A nanobody approaching this site on the UPF0235 protein DAMO_2978 faced a mixed surface: leucine-rich helices bordered by charged side chains and exposed loop backbone. The chemical problem was to cover the greasy parts without stripping polar groups of water and leaving them unpaired.

Target sequence: MILVRQEGAAASFRVRLQPKASREAIDGEVDGVLRLRVNAPPVEGQANDACLRLLAKTLDLPISRLGIVAGQQARVKTIRVTDASADLLRTALNNLLEHPHD

Starting nanobody: QVQLVESGGGLVQAGGSLRLSCAASGFSSGPLRMGWYRQAPGKQRELVAAITLLGYIKYADFVEGRFTISRGNAKNTVYLQMNSLSVEDTAVYYCATRLQRRDVIEKEYWGQGTQVTVSS

Predicted starting complex, target first:
């Protein structure tokens, strides 16, 4: 289960990002951390931008509602979603994880 | 299996109001995005309004503030309140849902449609 924290009007969760992947995907969960794969190299925010674009697409959100608030230079990053309920965000993330083989 | 059932359509005079409902079943959790589309005779199906699980809303330009989309408490039901209806709003209204997958391939599900007819 993805750990999601309510922080006022925003919610946050952690991702572990694998750059330079052959395809972009939500790759599962380990210990409350969402695993992501992106094509971009780990160069000067390119992987960070790809991470945010993938999350915006899969959560159906404007990218302006997403930001990295910790771990900009690390594989494990904290993602903040503005104007989001933690309960609803947790549900959206679990929905992605429940259909791995469709 | 996923099913979408629309209700609330009917005949209404211009300037009147209708409230459409769509109930989704067969999901283990609420759909990521639900929305309303419409198709008038001889025209292509077009977006009317959509709402995401996280509460973000989009309206087509032609709505011009007359319609309001909302989700029910259980998040498997979506409503469309339609006010100030005109004859141009006559169409079959379809509920649709989009389920996001972890491999970024989307699946779409559609209801049977409910007729809205606006008379002058």
């Amino acid at each position: 289960m993805i750990l999601v924290r309510q922080e006022g009007a925003a919610a946050s969760f952690r991702v572990r990002l694998q750059p330079k992947a052959s395809r972009e995907a939500i790759d599962g969960e380990v210990d409350g951390v969402l695993r992501l794969r992106v094509n971009a190299p780990p160069v000067e925010g390119q992987a960070n931008d790809a991470c945010l674009r993938l999350l915006a697409k899969t959560l159906d959100l404007p990218i302006s509602r997403l930001g990295i608030v910790a771990g900009q230079q690390a594989r494990v990053k904290t993602i903040r979603v503005t104007d989001a309920s933690a309960d609803l965000l947790r549900t959206a993330l679990n929905n992605l994880l429940e259909h791995p083989h469709d | 299996q996923v099913q979408l059932v629309e209700s609330g359509g009917g005949l209404v005079q211009a300037g009147g109001s209708l409230r459409l409902s769509c109930a989704a079943s067969g999901f283990s959790s609420g759909p990521l995005r639900m929305g309303w589309y419409r198709q008038a005779p001889g025209k292509q199906r077009e977006l009317v309004a959509a709402i995401t699980l996280l509460g973000y809303i989009k309206y087509a330009d032609f709505v011009e503030g007359r319609f309001t989309i909302s989700r029910g408490n259980a998040k498997n039901t979506v409503y469309l309140q339609m006010n100030s209806l005109s004859v141009e709003d006559t169409a079959v209204y379809y509920c649709a849902t989009r389920l996001q997958r972890r491999d970024v391939i989307e699946k779409e599900y559609w209801g049977q449609g409910t007729q809205v007819t606006v008379s002058s």

All structures and outcomes here were computed, and none was checked by experiment. Numbering runs sequentially along each chain, without an antibody scheme. Each candidate was built on the reference, the best design up to that point, and mutations were carried forward only where stated.

## Candidate 1: T52→N

Binder T52, in CDR2, rested against target D60. Compared with the starting design, T52→N was predicted to enhance affinity, and this became the reference. Asparagine kept the contact and hydrogen-bonded to the backbone of target L59 and D60, probably because its amide reached farther than threonine's hydroxyl.

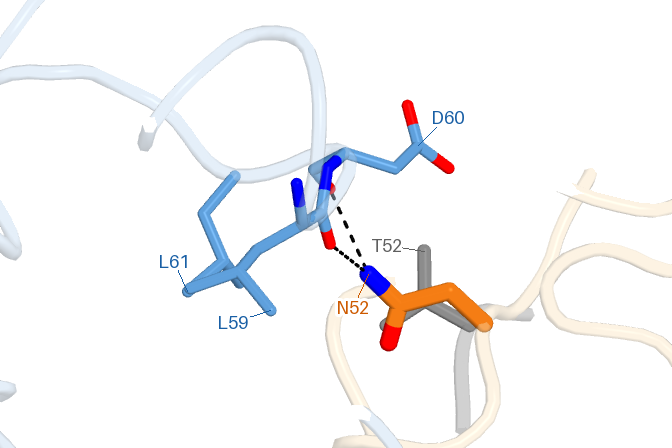
T52→N beside target L59, D60 and L61, with the old side chain gray, the new one orange and target residues blue. Dashes in these pictures mark polar contacts in a single prediction; the text goes by what most predictions agree on, which may be fewer bonds.

## Candidate 2: R33→H

Binder R33, in CDR1, only grazed target D60 in the reference. R33→H lowered predicted affinity. Histidine hydrogen-bonded to that aspartate, while binder L32 lost contact with it. A mostly neutral ring may have been a poorer neighbour for the carboxylate than arginine.

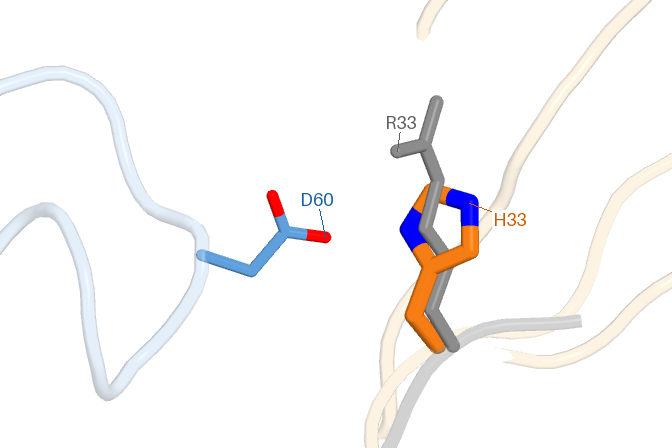
R33→H beside target D60.

## Candidate 3: S28→T/S29→K/R102→E/Y109→R

In CDR1, S28 brushed target E98 and H101, and S29 hydrogen-bonded to that glutamate. In CDR3, R102 lay against target I26 and Y109 hydrogen-bonded to target D102. With these mutations, the nanobody became a weaker predicted binder. K29 formed a salt bridge with target E98, but the other new residues found no lasting partner, so the CDR3 losses may have outweighed the gain.

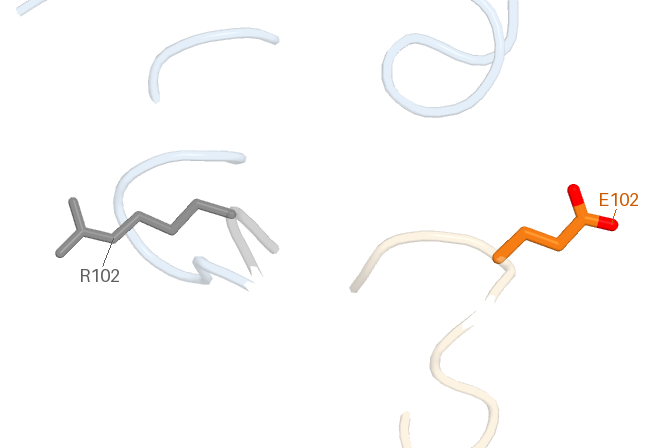
R102→E, with the old binder laid onto the new pose and no target residue close enough to draw.

## Candidate 4: L53→Y/R101→P

Binder L53 touched target T91 and A92, and binder R101 touched target P100. Relative to the reference, the pair was predicted to reduce affinity. Tyrosine retained only target T91, and proline merely skimmed target L96. Either loss of packing could have been responsible.

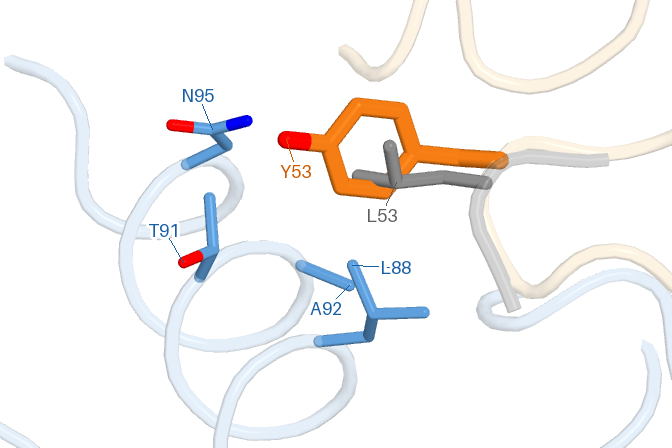
L53→Y among target L88, T91, A92 and N95.

## Candidate 5: S28→T/S29→K

Binder S28 lay loosely by target E98 and H101, with binder S29 hydrogen-bonded to the glutamate. These mutations raised predicted affinity and were carried forward. T28 had no stable contact, while K29 lay along target N95 and bonded to its backbone, a plausible source of the gain. This placed the blame for candidate 3 on R102→E, Y109→R or both.

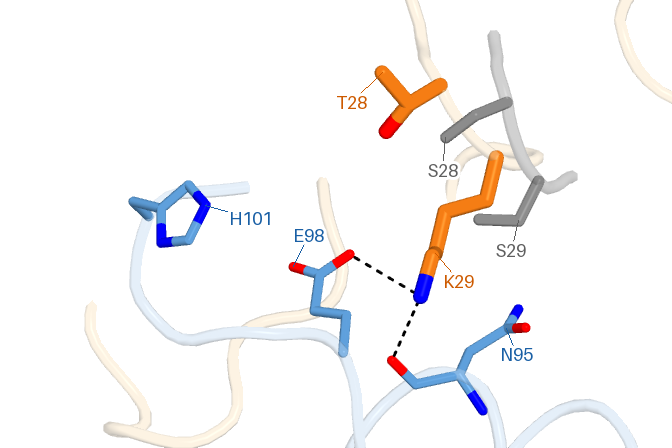
S28→T/S29→K near target N95, E98 and H101.

## Candidate 6: G30→A/L54→R/Y56→F/R98→F

Binder G30 grazed target N95, and binder L54 sat among target L59, L61, L88, L89 and A92. Binder Y56 covered target L61 and P62, while binder R98 formed a salt bridge with target D60. Once mutated, the nanobody became a far weaker predicted binder. It could not be placed reliably on the target, leaving no contacts to interpret. Putting a charge among leucines and removing the salt bridge were both reasonable suspects.

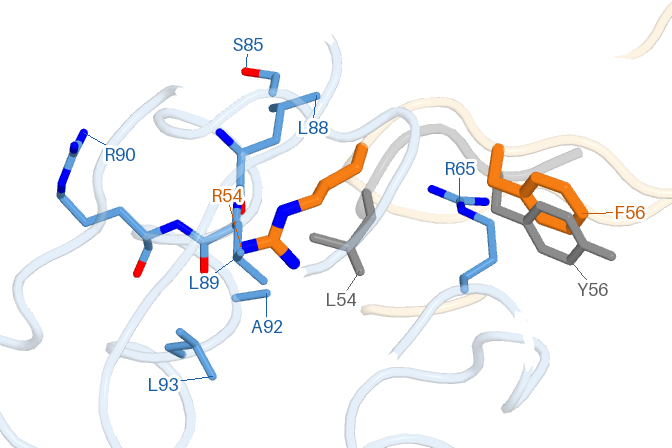
L54→R/Y56→F laid onto the earlier pose, near target residues including R65, L88, L89 and A92.

## Candidate 7: K29→I

Binder K29 contacted target N95 and bonded to its backbone. Against the reference, K29→I was predicted to reduce affinity. Isoleucine touched target N95 and E98, but its side chain could not hydrogen-bond. That probably contributed, as may the loss of the salt bridge from binder R98 to target D60.

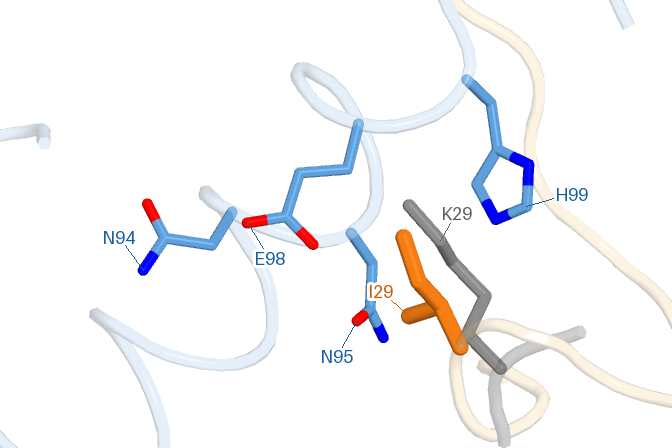
K29→I near target N94, N95, E98 and H99.

## Candidate 8: G30→R/L32→V/L54→I/Q100→I

Binder G30 skimmed target N95, binder L32 touched target L59 and D60, and binder L54 occupied the leucine patch. Binder Q100 touched target L96 and bonded to the backbone of target A92. Together the mutations raised predicted affinity, giving a new reference.

R30 made a backbone hydrogen bond to target N95, V32 stayed on target D60, I54 kept the patch apart from target L88, and I100 settled on target T58. Binder K29 also gained packing and a hydrogen bond at target L96. The loops may have seated better overall, but no single mutation could be credited.

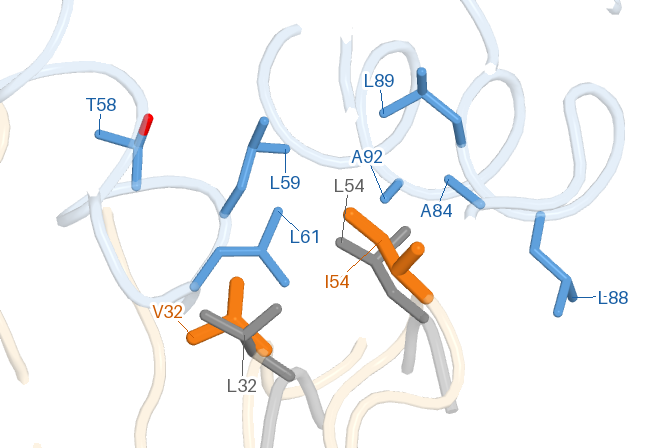
L32→V/L54→I with target residues including T58, L59, L61, L89 and A92.

## Candidate 9: K29→D/R33→N

Binder K29 now bonded to the backbone of target N95 and L96, and binder R33 formed a salt bridge with target D60. With both replaced, the nanobody became a far weaker predicted binder. D29 had no lasting contact, and N33 scarcely reached target D60. Aspartate cannot donate to backbone carbonyls and asparagine cannot form a salt bridge, so either could have hurt.

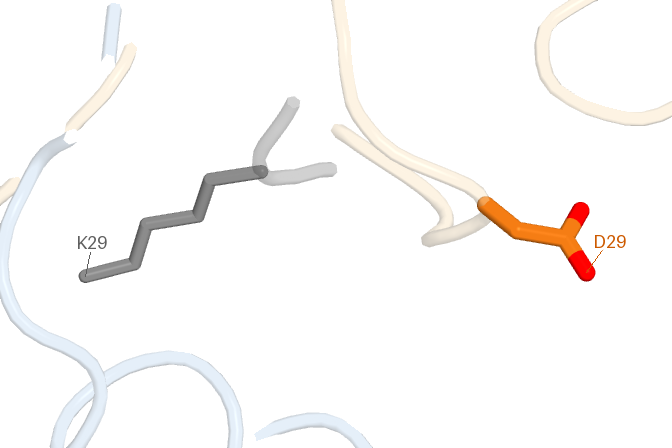
K29→D, with the old binder laid onto the new pose and no target residue within drawing range.

## Candidate 10: R30→K/N52→S

Binder R30 bonded through its backbone to target N95, and binder N52 bonded to the backbone of target L59 and D60. The pair was predicted to roughly preserve affinity, and the reference stood. K30 kept its bond, as one would expect of a main-chain interaction. S52 retained only packing against target D60, and the contacts did not explain why its lost bonds cost so little.

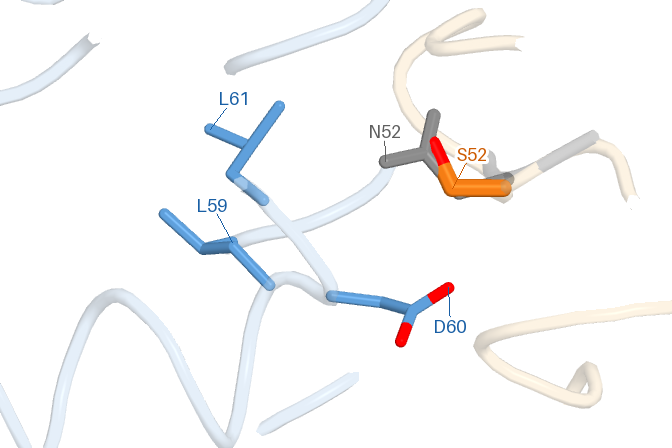
N52→S beside target L59, D60 and L61.

## Candidate 11: T28→V/R98→Q/R102→K/D103→Y

Binder T28 bonded to the backbone of target H101, and binder R98 linked the backbone of target K57 with the carboxylate of target D60. Binder R102 held the target backbone at I26, D27 and L97, while binder D103 grazed target E24. The mutations sharply lowered predicted affinity.

V28 and Q98 disengaged, and K102 lay near the like charge of target R23. Y103 bonded to the backbone of target E24 and spread over target L54, K57 and T58, apparently too little to offset the losses.

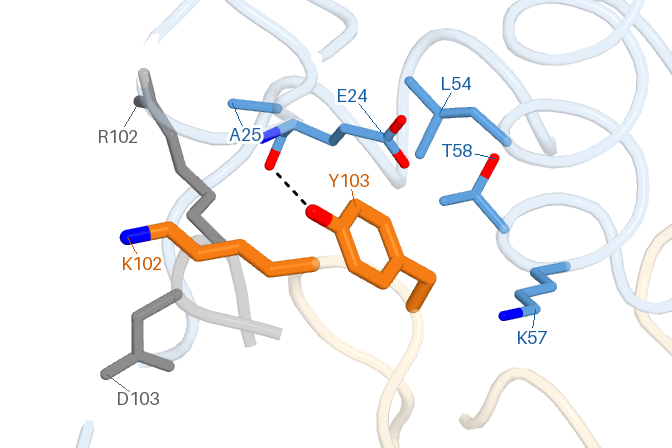
R102→K/D103→Y near target E24, A25, L54, K57 and T58, with the old binder laid onto the new pose.

## Candidate 12: K58→E

Binder K58, in CDR2, had no persistent target contact. With K58→E, the nanobody was predicted to bind neither appreciably tighter nor weaker, and the reference stayed. Glutamate was equally unengaged, presumably why the charge reversal was tolerated.

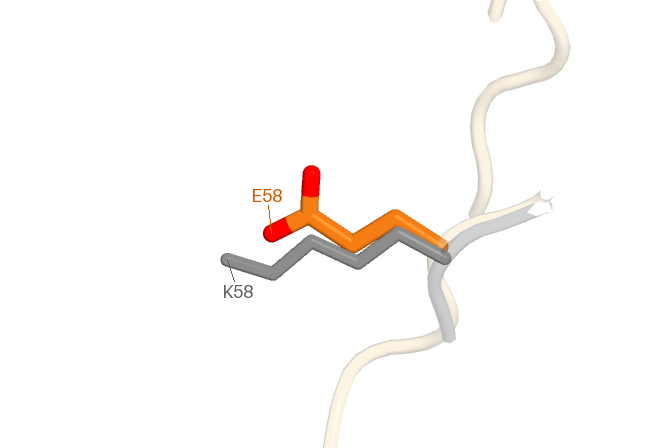
K58→E, with no target residue near enough to show.

## Candidate 13: R98→E/I100→Q

Binder R98 engaged target K57 and D60, and binder I100 rested on target T58. Compared with the reference, the pair was predicted to reduce affinity greatly. Neither replacement held a contact, and binder K29 lost its grip on target L96. Repulsion between the new glutamate and target D60 was a likely contributor.

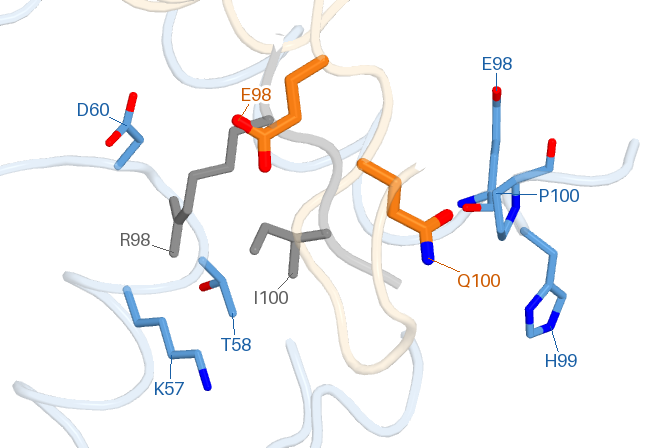
R98→E/I100→Q with target residues including K57, T58 and D60.

## Candidate 14: I54→W

Binder I54 nestled among target L59, L61, L89 and A92. I54→W lowered predicted affinity. Tryptophan stayed on the patch and bonded to the backbone of target L59. Other CDR2 contacts appeared, but binder K29 left target L96 and binder R33 lost packing against target D60. The bulky ring may have shifted the binder at CDR1's expense.

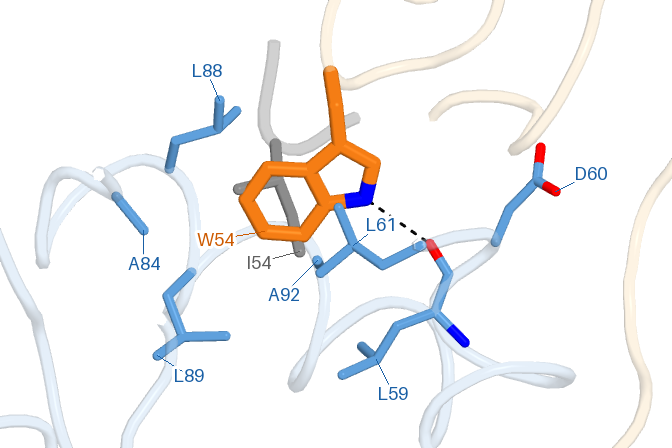
I54→W among target residues including L59, L61, L88, L89 and A92.

## Candidate 15: R98→G/D103→R

Binder R98 held target K57 and D60, whereas binder D103 hardly reached target E24. Once both were changed, the nanobody became a much weaker predicted binder. G98 made no stable contact, while R103 bonded to the backbone of target E24 and touched target A25 and L54. An arginine placed elsewhere apparently could not substitute for the one beside target D60.

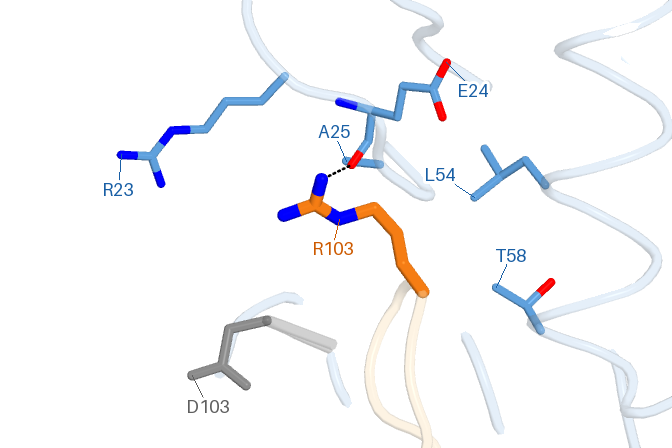
D103→R near target R23, E24, A25, L54 and T58, with the old binder laid onto the new pose.

## Candidate 16: V104→G

Binder V104 lay against target E24 and L54, its backbone bonded to target K57. Relative to the reference, V104→G was predicted to reduce affinity. Glycine kept the bond but lost the packing, suggesting that the side chain mattered, perhaps also by restraining CDR3.

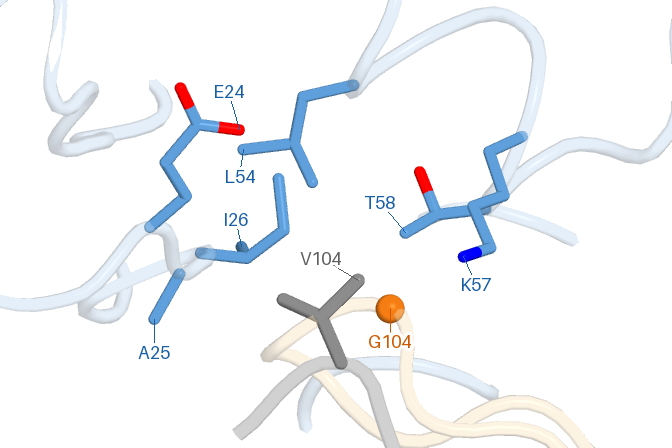
V104→G with target residues including E24, L54 and K57.

## Candidate 17: R30→T/R102→Y

Binder R30 bonded through its backbone to target N95, and binder R102 engaged target I26, D27 and L97. The mutations lowered predicted affinity. Both positions kept the bonds made by their own backbones, but Y102 lay on target H99 and gave up arginine's side-chain hydrogen bonds, the likelier cause of the decline.

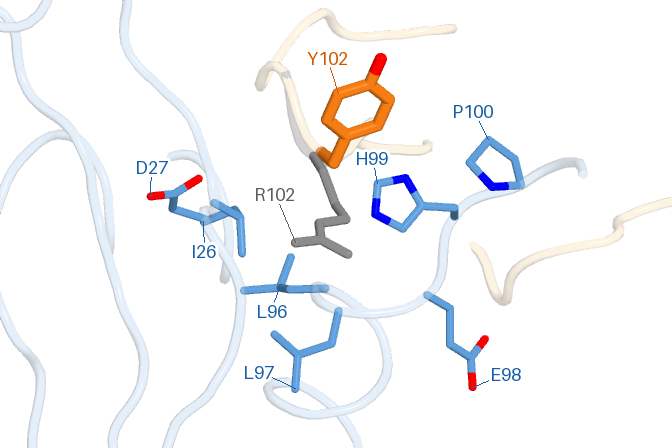
R102→Y with target residues including I26, D27, L97 and H99.

## Candidate 18: K29→S/R30→G

Binder K29 bonded to the backbone of target N95 and L96 and touched target P100, while binder R30 bonded to target N95. With the starting residues restored, the nanobody became a weaker predicted binder. G30 kept its backbone bond, but S29 only brushed target N95 and E98, suggesting that lysine's reach was missed.

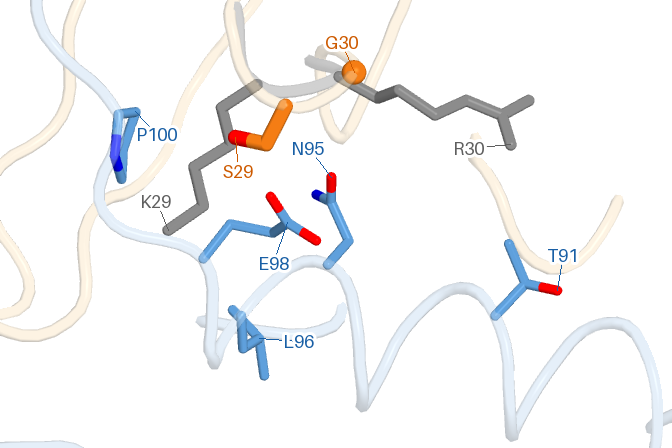
K29→S/R30→G near target T91, N95, L96, E98 and P100.

## The resulting design and what the site favored

The best design was candidate 8, carrying S28→T/S29→K/G30→R/L32→V/T52→N/L54→I/Q100→I. It was predicted to bind far better than the start, with a confidently modelled interface.

Final sequence: QVQLVESGGGLVQAGGSLRLSCAASGFTKRPVRMGWYRQAPGKQRELVAAINLIGYIKYADFVEGRFTISRGNAKNTVYLQMNSLSVEDTAVYYCATRLIRRDVIEKEYWGQGTQVTVSS

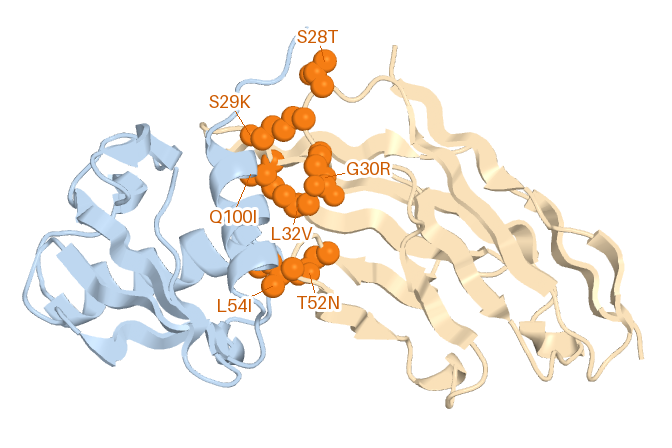
The final complex, with the target pale blue, the binder pale orange and side chains that differ from the start as orange spheres.

The predictions favored a moderately sized hydrophobic centre surrounded by long, basic hydrogen-bond donors. In CDR2, an aliphatic residue at 54 suited the patch of target L59, L61, L89 and A92, flanked by binder L53 and Y56. In CDR3, V104 supplied packing against target E24 and L54.

Around target D60, the predictions favored arginines at binder 33 and 98. Every candidate replacing R98 fared far worse, although none changed it alone. Binder K29 and R102 reached exposed target backbone, at N95 and L96 for the lysine and I26, D27 and L97 for the arginine. Asparagine was preferred to threonine at binder 52, though serine was tolerated alongside R30→K. Binder 30 bonded through its main chain with varied side chains, and binder 58 accepted either charge.

The predictions argued against tryptophan at binder 54 and glycine at 104. Less directly, they argued against a charge in the leucine patch and acidic residues at binder 29, 98 or 102. New contacts made by binder 103 did not rescue designs that had given up the arginine at 98.